The target is YafQ, an mRNA interferase toxin from Escherichia coli. The site is largely helical, with a nonpolar patch formed by target F12, V16, M26, L29, M33 and I37 together with the strand residues I6 and Y8. Polar and charged target residues, including Q3, D5, S13, K17, Q20, N27, K30 and N38, complete the surface.

Target sequence: MIQRDIEYSGQFSKDVKLAQKRHKDMNKLKYLMTLLINNTLPLPAVYKDHPLQSSWKGYRDAHVEPDWILIYKLTDKLLRFERTGTHAALFG

The binder is a nanobody of 115 residues, with this starting sequence: QLQLVESGGGLVQAGGSMRLSCAASRNLNILSMGWHRQAPGKQRELVAKINGDNTRYADSVKGRFTISRDNTKNTVYLQMNSLKVEDTAVYYCAALVLQTIETYWGQGTQVTVSS

Backbone model:
Amino acid sequence: MIQRDIEYSGQFSKDVKLAQKRHKDMNKLKYLMTLLINNTLPLPAVYKDHPLQSSWKGYRDAHVEPDWILIYKLTDKLLRFERTGTHAALFG
Amino acid sequence: QLQLVESGGGLVQAGGSMRLSCAASRNLNILSMGWHRQAPGKQRELVAKINGDNTRYADSVKGRFTISRDNTKNTVYLQMNSLKVEDTAVYYCAALVLQTIETYWGQGTQVTVSS
Repeated sequence: MIQRDIEYSGQFSKDVKLAQKRHKDMNKLKYLMTLLINNTLPLPAVYKDHPLQSSWKGYRDAHVEPDWILIYKLTDKLLRFERTGTHAALFG
Repeated sequence: QLQLVESGGGLVQAGGSMRLSCAASRNLNILSMGWHRQAPGKQRELVAKINGDNTRYADSVKGRFTISRDNTKNTVYLQMNSLKVEDTAVYYCAALVLQTIETYWGQGTQVTVSS
């Protein structure tokens, strides 16, 4: 079993609080995060998991819903949850 | 309203074993659970943490302590073997909740290891 350090950015914490305030289904986010934490890879195709480019090089994007994105970093030693939110909030 | 209920502490002889339990009182989106300890005059330190299948241990307890979790009951266990006097501390259950990315703490249980 791969053992990684797991980190949550400060902004991720704020993003999660916002998602909850907007009544998003937090079970969906938890399920996706748990797949990553457990190294259940590759992610199911429905998540459209893919690497990001440019200013987000080294990070990945997975879709909790069509307009609900999880941005995370995954290396051999680290899983870091960086951001979650809409395309507009994260990239706009 | 999250309550963490610890059990299993007490007095044990050096070289002995003890198992701690901690149950979360509500079915919340709990990401990880774990144990910290605080000896008199020292800072609280991480003992063990479990997040999904991912576990982490303090160097001082590796090979002697084992953390496990029953997700159906939101319960975490700490099996402590080959106990040493320096393991004497108040052990606190901790849970990281997805909704806040904040840690909630139990009231603590005393573990005393006698020589």

Nothing here has been assayed: all structures and effects on binding are model predictions. Numbering runs sequentially along each chain and follows no antibody scheme. Each round makes a mutation in the baseline, the best binder so far, and is compared with it.

Round 1 makes N29L in CDR1, where the asparagine hydrogen-bonds to target N27 and rests against K30. Predicted binding is much stronger, and N29L enters the baseline. The leucine gives up the hydrogen bond and lies against target M26 and K30, probably a good match for the methionine and the hydrocarbon stem of the lysine. Elsewhere, CDR2 gains hydrogen bonds to target N38 and the backbone of I37, while binder E102 loses its salt bridge to target K17.

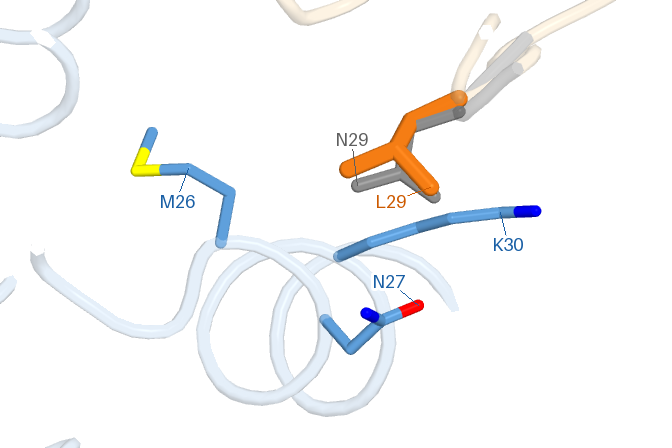
N29L beside target M26, N27 and K30, with the old side chain in gray, the new one in orange and target residues in blue. Only one of the repeated predictions is pictured each time, with dashes for its possible hydrogen bonds; a bond that most other predictions lack is treated as absent in the text.

Round 2 tries L29D, replacing the leucine that touches target M26 and K30. The mutation is predicted to destabilize the complex severely, so leucine stays. The binder cannot be placed reliably, leaving its new contacts unknown. A plausible cause is the cost of stripping water from a short, charged side chain, even with a lysine nearby.

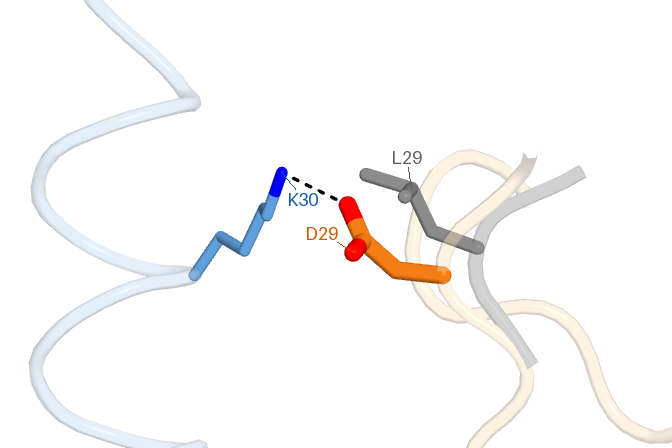
L29D near target K30, with the old binder superimposed on the new pose.

Round 3 turns to CDR3 with I101K. The isoleucine sits against target Y8, F12 and S13. The modelled interaction gets far weaker, and the baseline is kept. The pose is too uncertain to read contacts from, but a charged amine is probably ill suited to this aromatic surface.

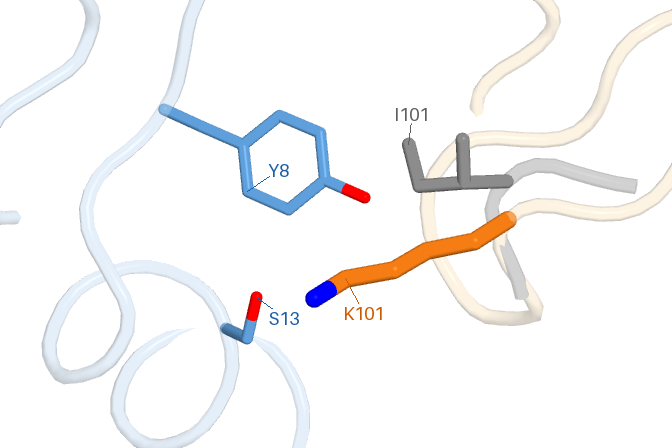
I101K near target Y8 and S13, with the old binder overlaid on the new pose.

Round 4 tests I101M at the same spot against target Y8, F12 and S13. Predicted binding is improved, and the baseline becomes N29L/I101M. Methionine keeps those partners and also reaches target V16, suggesting that a longer, flexible nonpolar chain fills the space better. A salt bridge also appears between binder R56 and target D5 and may contribute.

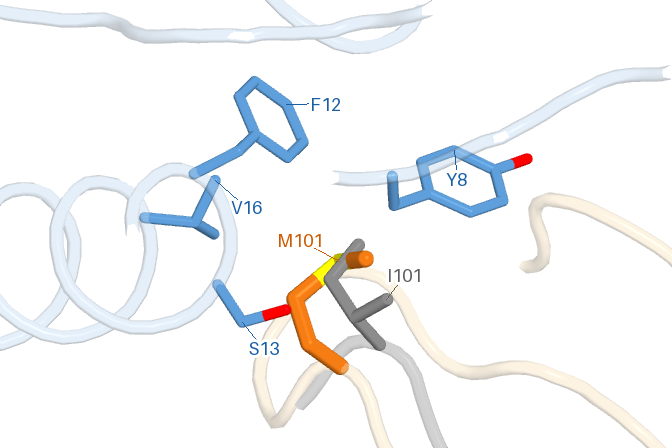
I101M among target Y8, F12, S13 and V16.

Round 5 makes T55I in CDR2, where the threonine only grazes target Q3. Predicted binding is essentially unchanged, and the mutation is not kept. The isoleucine hydrogen-bonds to target Q3 through its backbone, which needs no particular side chain. Binder E102 regains its salt bridge to target K17, without evident benefit.

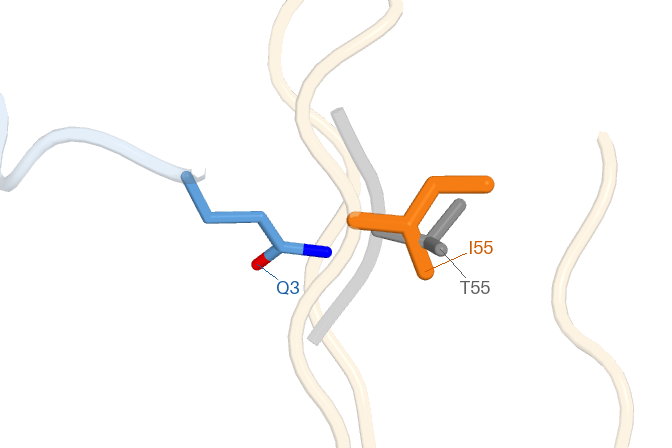
T55I next to target Q3.

Round 6 introduces L31D in CDR1, whose leucine contacts target Y8 and M33. Predicted binding is sharply reduced, so the leucine remains. Aspartate still touches target Y8 and hydrogen-bonds to it, but loses M33. New polar contacts, here and between CDR2 and target Q3, apparently cannot repay the lost nonpolar packing and the cost of placing a charge on this patch.

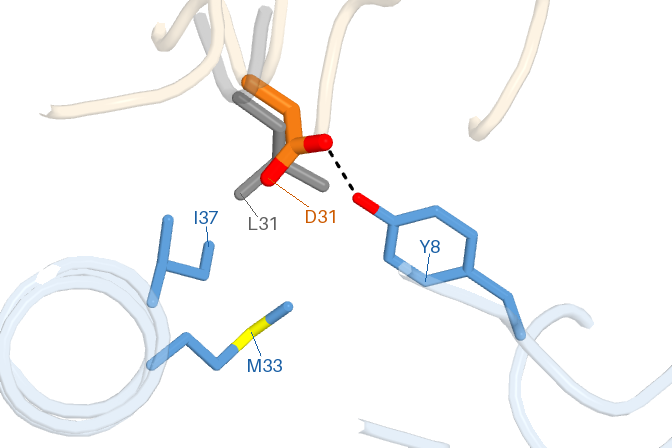
L31D with target Y8, M33 and I37.

Round 7 makes N51E in CDR2, where the asparagine lies against target I6 and I37. The mutation is predicted to stabilize the complex slightly, and the baseline becomes N29L/N51E/I101M. Glutamate keeps only the I6 contact, and binder L98 loses touch with target M26. The contacts do not explain this small gain.

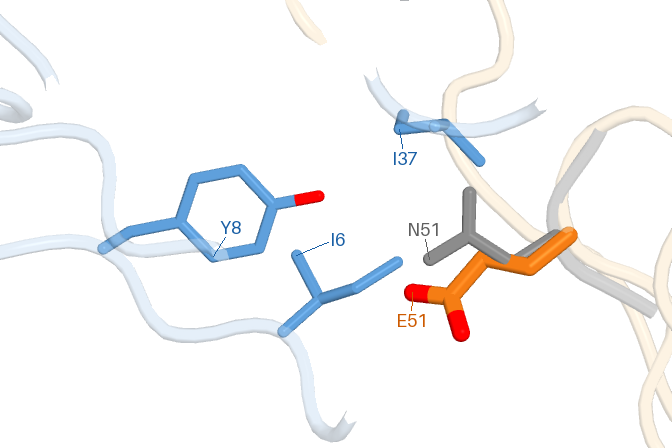
N51E beside target I6, Y8 and I37.

Round 8 follows with E51I, exchanging the glutamate on target I6 for a branched nonpolar residue. The modelled interaction stays about as strong, and glutamate is retained. Isoleucine touches target I6 and I37, while binder D53 loses a hydrogen bond to target N38. Gains and losses may cancel, and the position seems to tolerate quite different chemistries.

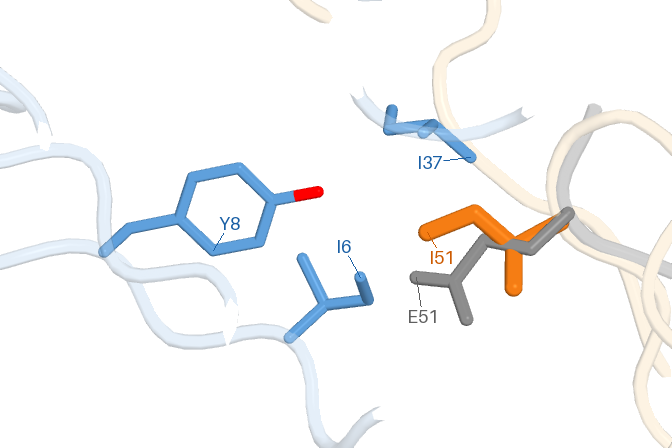
E51I beside target I6, Y8 and I37.

Round 9 tests D53Y in CDR2. The aspartate rests on target N38 and hydrogen-bonds to it through both backbone and side chain. Predicted binding is about the same, so the baseline stands. Tyrosine preserves the packing and the backbone bond, which suggests that the side-chain bond is dispensable or that other shifts offset its loss.

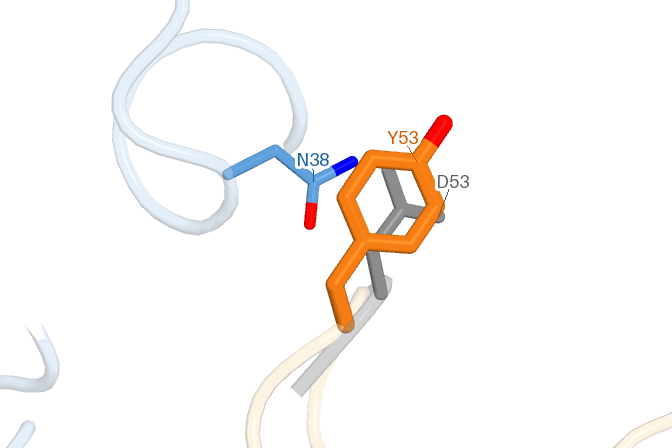
D53Y next to target N38.

Round 10 applies L29N, restoring the starting residue where leucine now touches target M26, N27 and K30. Predicted binding is weaker, and leucine is kept. Asparagine recovers its hydrogen bond to target N27 and also contacts M26 and K30. Merely reaching these residues thus seems insufficient, and leucine's advantage probably lies in the nonpolar surface it offers them.

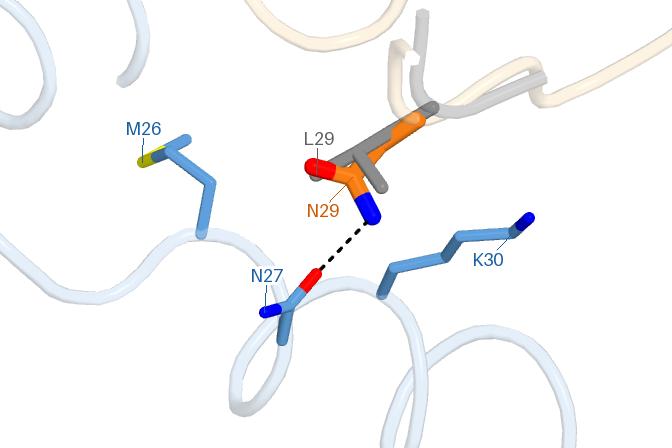
L29N with target M26, N27 and K30.

Round 11 makes M101L, where methionine spans target Y8, F12, S13 and V16. There is no appreciable change in predicted binding, and methionine stays. Leucine holds the same partners except V16. Since isoleucine also misses V16 yet trails methionine, that contact cannot be the whole explanation for round 4, and side-chain shape may matter too.

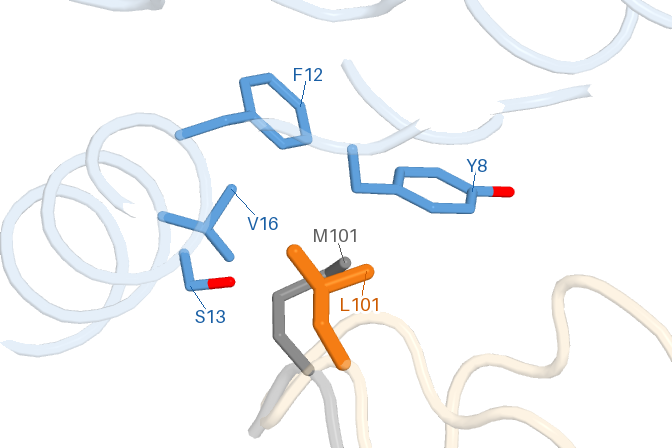
M101L among target Y8, F12, S13 and V16.

Round 12 tries T55I on the current baseline, in which the threonine backbone already hydrogen-bonds to target Q3. Predicted binding is effectively unchanged, and threonine remains. Isoleucine makes the same bond, consistent with the main chain doing the work here.

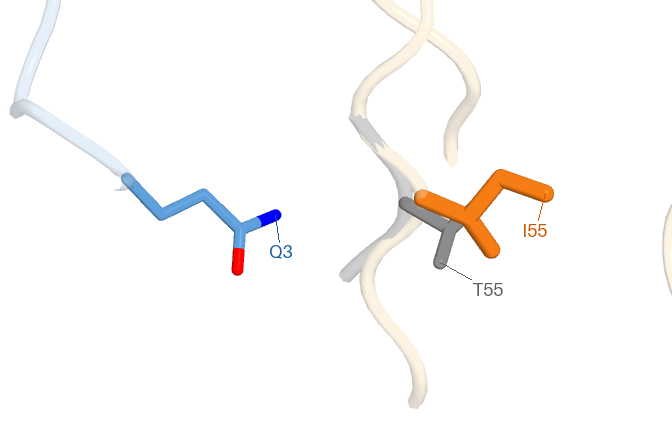
T55I alongside target Q3.

Round 13 introduces L29Y, putting an aromatic ring where leucine meets target M26, N27 and K30. The modelled interaction gets much weaker, and the mutation is dropped. Tyrosine touches target M26 and N27 but no longer K30. Its large, rigid ring probably fits less well, so the position appears to select for size and shape as well as nonpolar character.

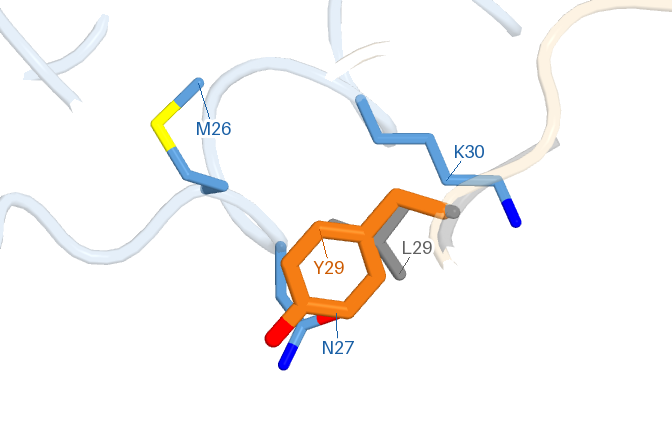
L29Y with target M26, N27 and K30.

Round 14 makes Q99R in CDR3, where glutamine leans on target Q20. This is predicted to destabilize the complex greatly, so glutamine stays. The binder adopts a different pose, with the arginine hydrogen-bonded to target N27 and pressed against K30. Repulsion between the positive charges may contribute, though the altered pose makes it hard to blame any single contact.

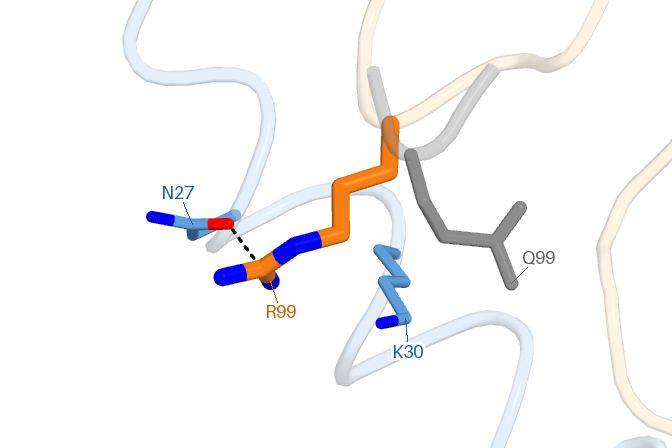
Q99R near target N27 and K30, with the old binder superimposed on the new pose.

Round 15 tests L98I in CDR3, whose leucine contacts target V16, K30 and M33. Predicted binding is slightly reduced, and the baseline is retained. Isoleucine touches target L29 and K30 but loses V16 and M33, and the binder's own L29 slips off target K30. Branching closer to the backbone probably disturbs the fit a little.

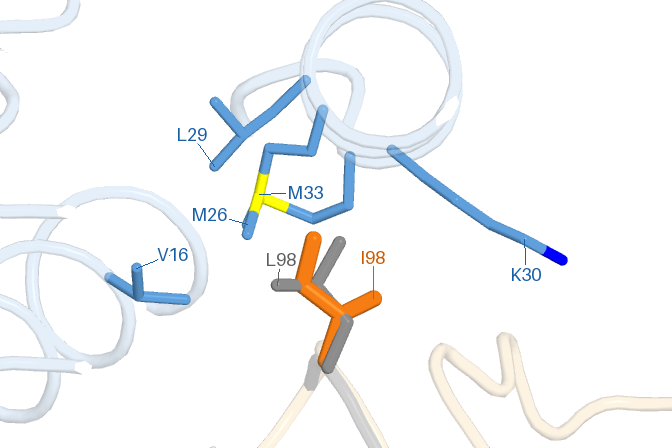
L98I among target V16, M26, L29, K30 and M33.

The best design of the series is N29L/N51E/I101M. Its predicted binding is far stronger than that of the starting design, and its interface is modelled with confidence.

Final sequence: QLQLVESGGGLVQAGGSMRLSCAASRNLLILSMGWHRQAPGKQRELVAKIEGDNTRYADSVKGRFTISRDNTKNTVYLQMNSLKVEDTAVYYCAALVLQTMETYWGQGTQVTVSS

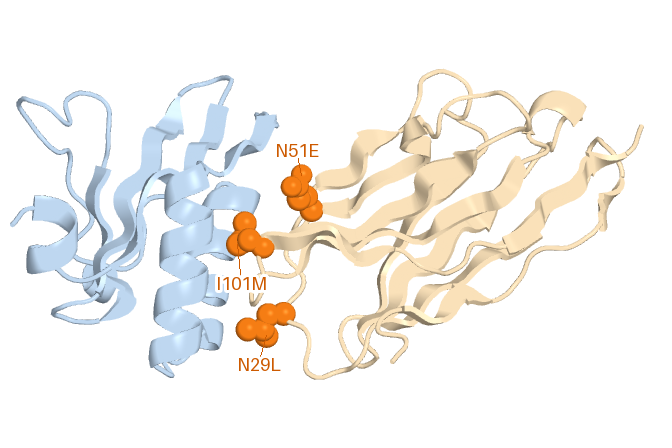
The whole final complex, with the target in pale blue, the binder in pale orange and the N29L/N51E/I101M side chains as orange spheres.

The predictions favor a binder that covers YafQ's nonpolar patch with aliphatic side chains from CDR1 and CDR3. Among the residues tried, leucine is preferred at binder position 29, against target M26 and K30; at 31, against target Y8 and M33; and narrowly at 98, against target V16, K30 and M33. Binder position 101 takes methionine or leucine against target Y8 and F12. Binder L96 also touches target Y8, but its contribution is untested.

CDR2 supplies hydrogen bonds to target Q3, I37 and N38, largely involving backbone atoms, and a salt bridge from binder R56 to target D5. Binder positions 51, 53 and 55 tolerate the substitutions tried, with a slight predicted preference for glutamate over asparagine at 51. The predictions argue against aspartate at binder position 29 or 31, lysine at 101, asparagine or tyrosine at 29, and arginine in place of glutamine at 99. On the nonpolar patch, they favor a well-fitted nonpolar side chain over an extra hydrogen bond.